Client: What surface does this minibinder cover on its target, a bacterial GNAT family N-acetyltransferase?

Target: MTDTWHQGDYLISTDRSRLDIDLIHNYLSNESYWATGRSREVVERSIENSLAFGIYNGDKQVGFARIVTDYATFAWVADVFVLPEHRGRGLSKWLMEVIIAHPQLQGFRRWVLSTKDAHGLYERFGFIKLHRPERWMERPDPNMKESPDYWNALQNPER

Starting binder: MTEDERENAQGIAAQAELHALIDEYKAQGLSPEEIARRLAEIVKADPEWFKPLRNQWGFAGGPPKNPTDEDILHEMRLQVKHHLKR

Predicted starting complex, target first:
């Protein structure tokens, strides 16, 4: 079942058939700082295995987010973006309001995300810095050829 | 009016100013790259001018809240590209 929300001239929908995969792939792979070089196949597979949200202005997709979840215990907020010409008008805040209130996403022990510099905005939705960061670990792909900043942060953590 | 509504109104106005500048420079015959570089210099010279947009840039998948010169230029390139739609 798909859900829709309306605010002004904009619509949010979880209907995967509305998603503009070319737009999502181009933005993530070529314009984002966190998903540079991501293949179309990976984008499609990630959407298939997530609850995906699109923001639309008429027929035109203008934003995106996806939630990686088991619908029971946790959610990972991923790949949030609004196209540059639609930024600054609160669409990302509205998208997060919709996501946090979504009926299938209630009662989880925790939500997680990673952000470069949007901590203050996510804090409005109850996100905090990791309470016990020493209890969290990651396993980077050992063949990672992506951003040197990712590897530098992993090997030389800033304090 | 709520604080969120005020912030959104300020952001809409700032975006309209940015789009109007892009259109003006395009009418003068500047290329998209020339436009992006002009806009980046304006943002650098008056950071408060785009504060409503900048406050949400990272959250919307854009550059960090305290962007470098290169972050600013990259964002202006994207703003121009997406507004003009070659």
């Amino acid at each position: 079942m798909t859900d829709t929300w309306h605010q002004g001239d904009y619509l949010i929908s979880t209907d995967r058939s509305r998603l503009d995969i070319d737009l999502i792939h181009n933005y993530l792979s070529n314009e984002s700082y966190w998903a540079t070089g991501r293949s179309r196949e990976v984008v499609e597979r990630s959407i298939e295995n997530s609850l995906a949200f699109g923001i639309y202005n008429g027929d035109k997709q203008v934003g995106f987010a996806r939630i990686v979840t088991d619908y029971a215990t946790f959610a990972w907020v991923a790949d949030v973006f609004v196209l540059p010409e639609h930024r600054g008008r609160g669409l990302s805040k509205w998208l997060m309001e919709v996501i946090i209130a979504h009926p299938q996403l209630q009662g989880f022990r925790r939500w997680v995300l990673s952000t470069k510099d949007a901590h203050g905005l996510y804090e409005r939705f109850g996100f905090i810095k990791l309470h016990r960061p020493e209890r969290w670990m990651e396993r980077p792909d050992p063949n990672m050829k992506e951003s040197p900043d990712y590897w530098n942060a992993l090997q030389n953590p800033e304090r | 009016m709520t604080e969120d509504e005020r912030e959104n109104a300020q952001g809409i106005a700032a975006q309209a100013e940015l789009h109007a500048l892009i259109d003006e420079y395009k009418a003068q015959g500047l290329s998209p790259e020339e436009i992006a570089r002009r806009l980046a210099e304006i943002v650098k010279a008056d950071p408060e001018w785009f504060k409503p947009l900048r406050n949400q840039w990272g959250f919307a998948g854009g550059p960090p809240k305290n962007p470098t010169d290169e972050d600013i230029l990259h964002e202006m390139r994207l703003q121009v590209k997406h507004h003009l739609k070659r």

Consultant: Mainly the target's loop from V80 to G90 and the helix after it, flanked by patches around E31 and from D117 to R124. Every structure and outcome here is computed rather than measured. Each trial alters the best design so far, called the template.

Client: Is binding diminished in the binder variant with N55D, F59Y and Q79L?

Consultant: No, it is predicted to be enhanced, and all three changes enter the template. In helix 3, the binder's F59 lies against target residues including K93, M96 and L121; Y59 rests on A118, G120 and L121, its backbone hydrogen-bonding to S92. Binder D55 makes no lasting contact where N55 grazes target L121. In helix 4, L79 trades a hydrogen bond to target P84 for packing against P84 and E85. No single change can take the credit.

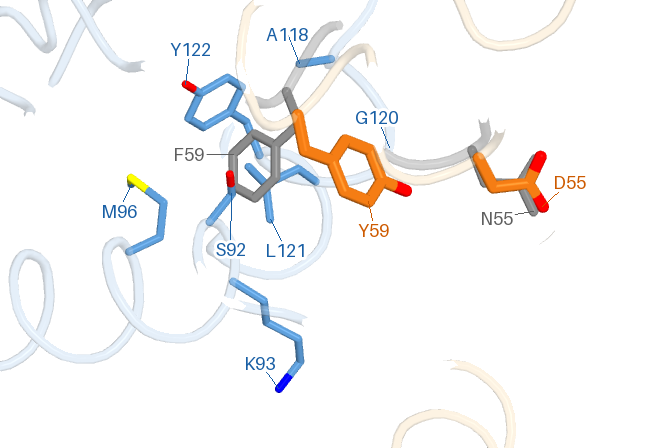
F59Y and N55D near target S92, A118 and L121, with old side chains gray, new ones orange and target residues blue. Here and below, any dashes link polar atoms that lie close in one sampled model; the text counts only contacts that most of the models share.

Client: Is complex formation favoured or disfavoured by A60G, E75N and L78Y?

Consultant: Strongly disfavoured in the prediction, with no reliable placement of the binder. In the template, binder A60 nestles against target V82 and R87, binder E75 forms a salt bridge with that arginine, and binder L78 touches target E31 and P84. Losing a methyl group, losing a charge or adding bulk could each matter.

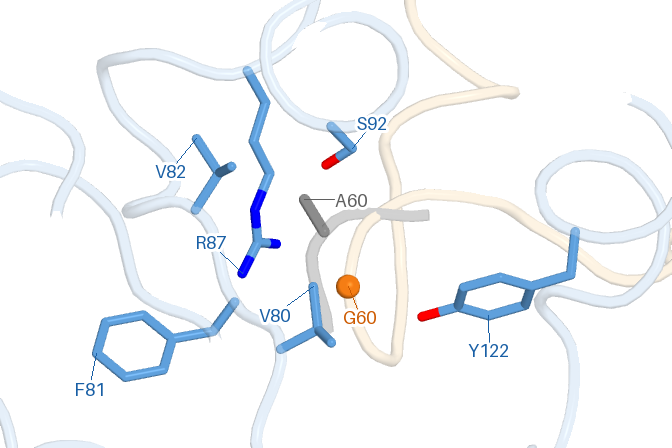
A60G with target F81, V82 and R87.

Client: Tell me plainly whether G58E, A60N and R86E help or harm binding.

Consultant: They harm predicted binding greatly. Binder G58 only brushes target A118, whereas E58 sits near target D117, where like charges probably repel. N60 still hydrogen-bonds to target V82, but alanine's backbone pairing is gone. The binder's last residue also loses a faint contact with target K60.

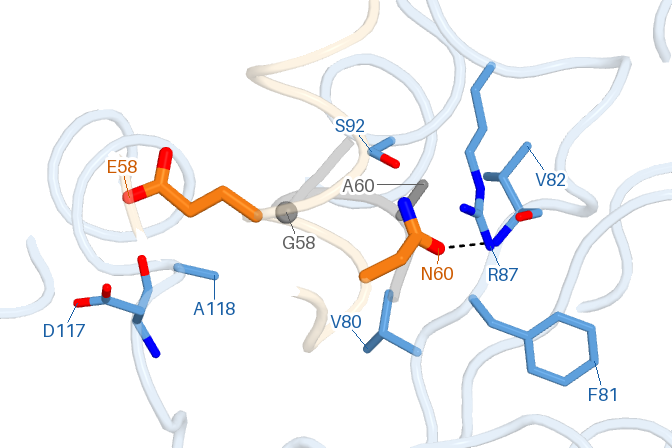
A60N and G58E with target V82, R87 and D117.

Client: Claim: the G58P variant and the template bind about equally. True or false?

Consultant: False; the variant is predicted to bind better and becomes the template. Where glycine skims target A118, proline leans on D117, and binder Q15 gains a hydrogen bond to the backbone of target R87. Proline may steady helix 3 while adding uncharged contact surface.

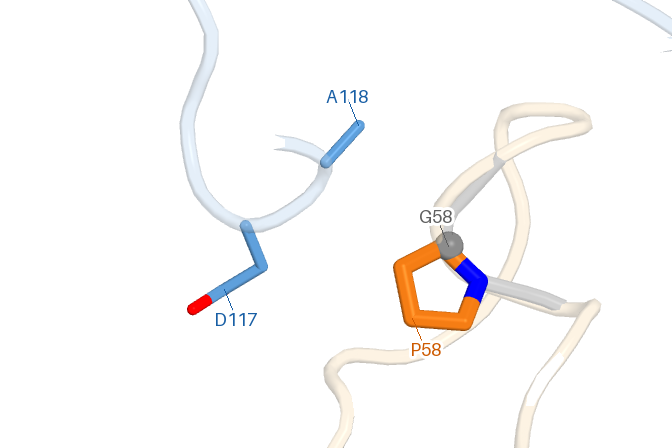
G58P with target D117 and A118.

Client: Consider L79F. Does it raise, lower or preserve binding?

Consultant: It lowers computed binding sharply. Binder L79 fits against target P84 and E85. The ring may be too large there, but the variant's position is too uncertain to tell.

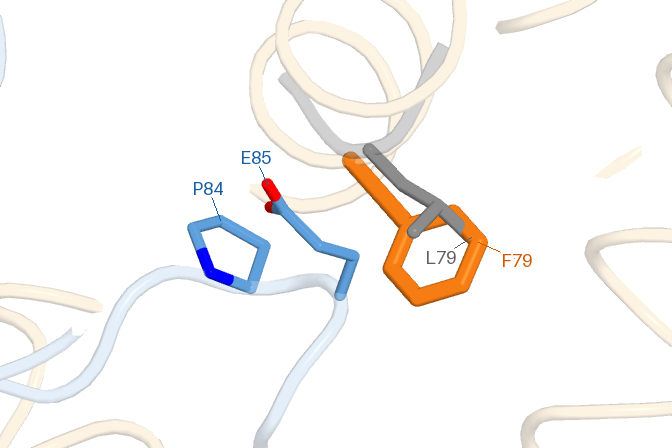
L79F with target P84 and E85.

Client: Is binding diminished with Q56N, Y59V and L78I?

Consultant: Yes, greatly, by prediction, and no dependable arrangement emerges. Binder Q56 hydrogen-bonds to the target's backbone at G88, R89 and G90, which the shorter asparagine may not reach. Valine and isoleucine also branch near the backbone, possibly upsetting the fit against target L121 and P84, respectively.

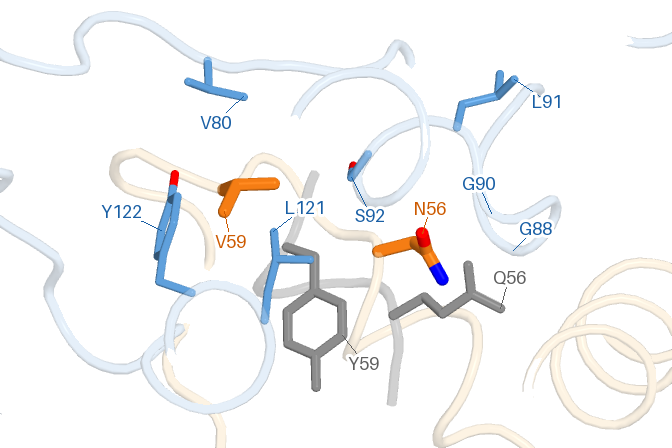
Y59V and Q56N with target G88, G90, S92 and L121.

Client: Does G11N favour or disfavour complex formation?

Consultant: It is expected to disfavour it heavily. This helix 1 position goes from hardly meeting target G88 to pressing against it, while binder N8, Q15 and Q56 lose contacts with the same loop. The added side chain seems to crowd its neighbours.

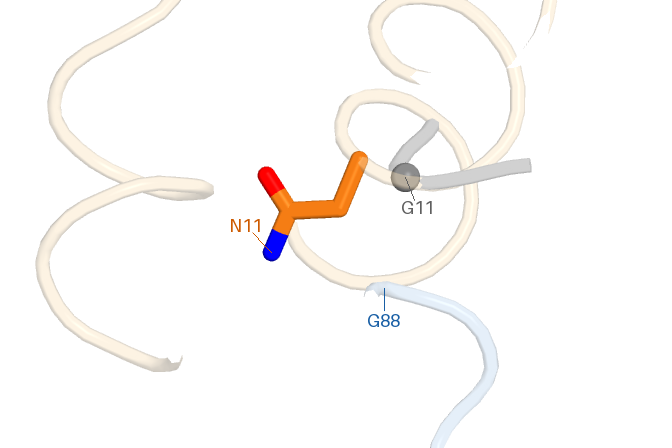
G11N with target G88.

Client: Plainly, do A60G, L78F and L79N help or harm?

Consultant: They harm modelled binding badly, leaving no trustworthy complex. The changes remove the methyl facing target V82 and R87 and replace both leucines around target P84. Poorer nonpolar packing is plausible, though their effects cannot be separated.

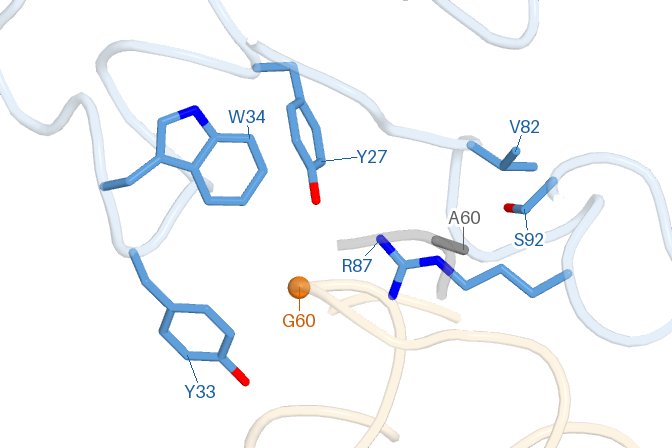
A60G, laid onto the template's pose, with target Y27, V82 and R87.

Client: Claim: N8F, Q56E and Y59E together leave binding about equal. True or false?

Consultant: False; predicted binding is worse. Binder F8 keeps the contact with target R89, and E56 keeps glutamine's hydrogen bonds. E59 retains target S92 and L121 but lets go of A118 and G120, and binder D4 loses its salt bridges to target K93 and R124. Either loss may contribute.

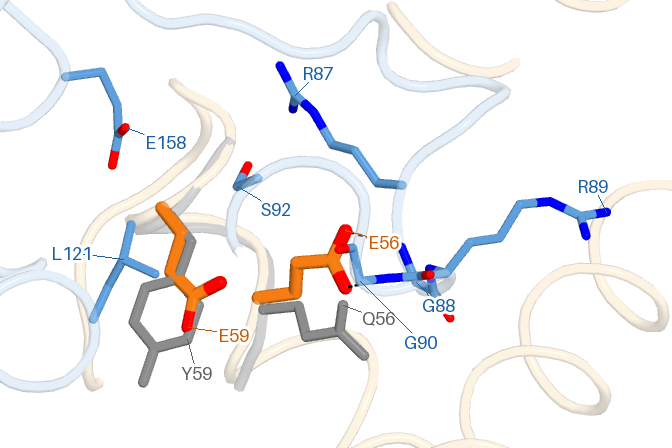
Y59E and Q56E with target G88, R89, G90, S92 and L121.

Client: Consider I12F, L53V and E75L. Do they raise, lower or preserve binding?

Consultant: They lower it steeply in the prediction, with no clear docking. In the template, binder I12 meets target R89, while binder L53 and E75 flank target R87. Leucine cannot replace glutamate's salt bridge, although the other changes could matter too.

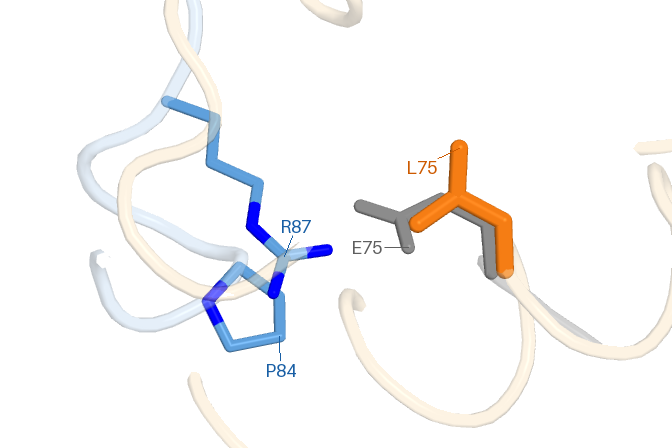
E75L, laid onto the template's pose, with target P84 and R87.

Client: Is binding diminished in the G62A variant?

Consultant: Yes, it is predicted to be far weaker. This binder loop glycine lightly touches target R87; with alanine, the backbone hydrogen-bonds to target Y33 and the binder shifts. Binder P58 leaves target D117 for R87, and binder Y59 loses its bond to target S92. The loop may need glycine's flexibility or small size.

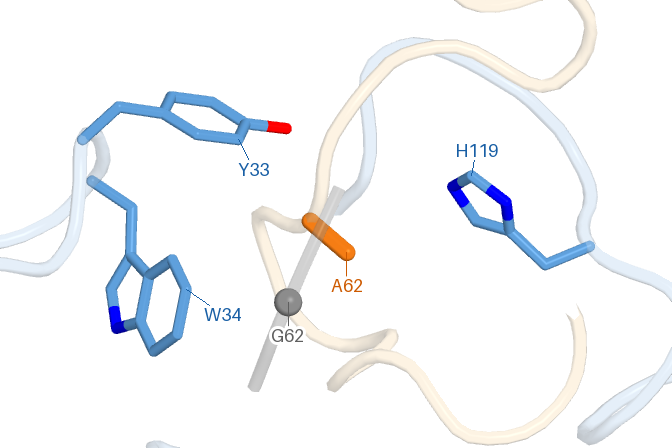
G62A, with the old binder laid onto the new pose, near target Y33, W34 and H119.

Client: Is complex formation favoured or disfavoured by P58I?

Consultant: Strongly disfavoured, as modelled. Isoleucine contacts target A118 instead of D117. Binder I12 gains a backbone bond to target G88, but binder N8, Q15 and H19 lose contacts along that loop. This suggests proline's shape matters more than nonpolar bulk.

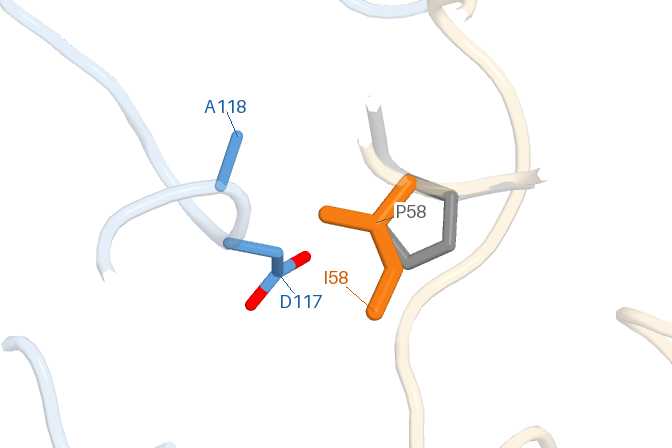
P58I with target D117 and A118.

Client: Tell me plainly whether N8Y helps or harms.

Consultant: It harms predicted binding severely. Asparagine lies against target R89, whereas tyrosine moves to G90 and K93. Binder Y59 gains a hydrogen bond to target L121, but binder Q15 and Q56 lose bonds to the loop's backbone, perhaps because this ring's placement disturbs their fit.

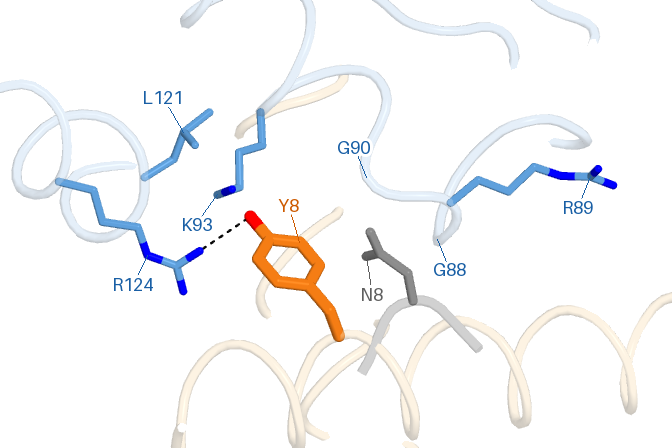
N8Y with target R89, G90 and K93.

Client: Claim: the I12Y, L78K and K81H variant binds about as well as the template. True or false?

Consultant: False; it is computed to bind far worse. Binder Y12 and K78 keep their packing and add hydrogen bonds to target G88 and E31, respectively. However, H81 gives up lysine's salt bridge to target E31, and binder Q15 loses its bond to target R87. These mixed contacts do not fully explain so large a drop.

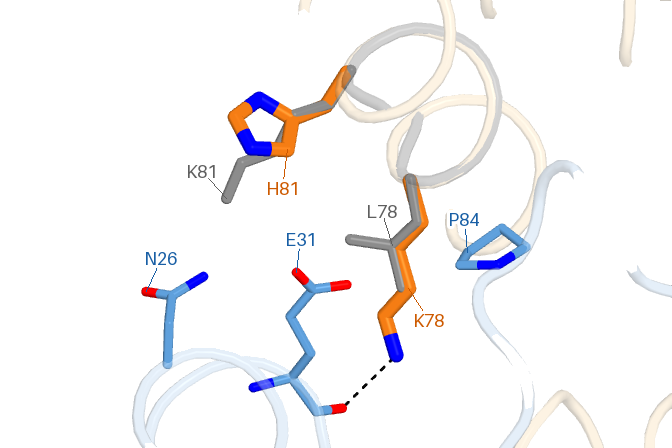
L78K and K81H with target N26, E31 and P84.

Client: Consider E75K. Does it raise, lower or preserve binding?

Consultant: It lowers expected binding greatly, and the binder has no well-defined position. The glutamate paired with target R87 becomes a positive residue, probably turning attraction into repulsion.

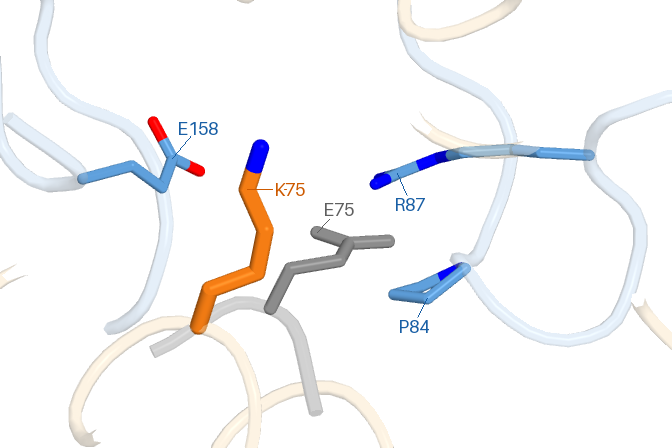
E75K with target P84, R87 and E158.

Client: Which design is best overall?

Consultant: The template carrying N55D, G58P, F59Y and Q79L. It is predicted to bind far better than the start, with a confidently modelled interface.

Final binder: MTEDERENAQGIAAQAELHALIDEYKAQGLSPEEIARRLAEIVKADPEWFKPLRDQWPYAGGPPKNPTDEDILHEMRLLVKHHLKR

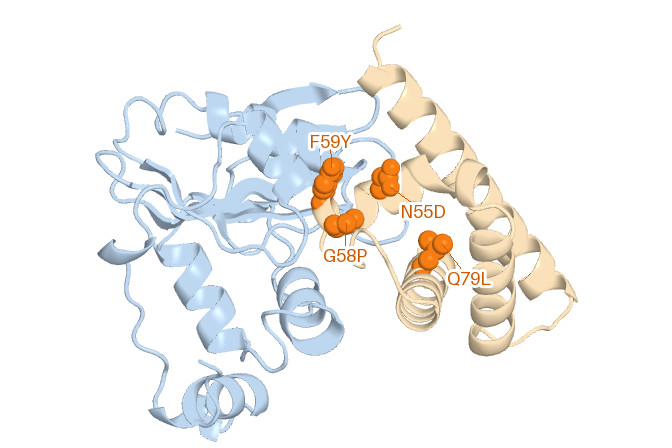
The final complex, with the target pale blue, the binder pale orange and side chains differing from the start as orange spheres.

Client: What does this target want from a binder?

Consultant: The predictions favour a close fit around the target's V82 to G90 loop. On the binder, that means Q15, H19 and Q56 hydrogen-bonding to the loop's backbone, a small A60 against target V82, and leucines at 78 and 79 around target P84. Proline suits binder position 58, with Y59 covering target A118, G120 and L121. The favoured design also pairs charges: binder E75 with target R87, binder K81 with target E31, and binder D4 with target K93 and R124.

Single changes argue for keeping the binder's glycines at 11 and 62, and avoiding tyrosine at 8, isoleucine at 58, lysine at 75 and phenylalanine at 79. Preferences at 56, 59, 60, 78 and 81 are less certain because those positions change only alongside others. A new contact is no sign of better predicted binding when established bonds to the loop are lost with it.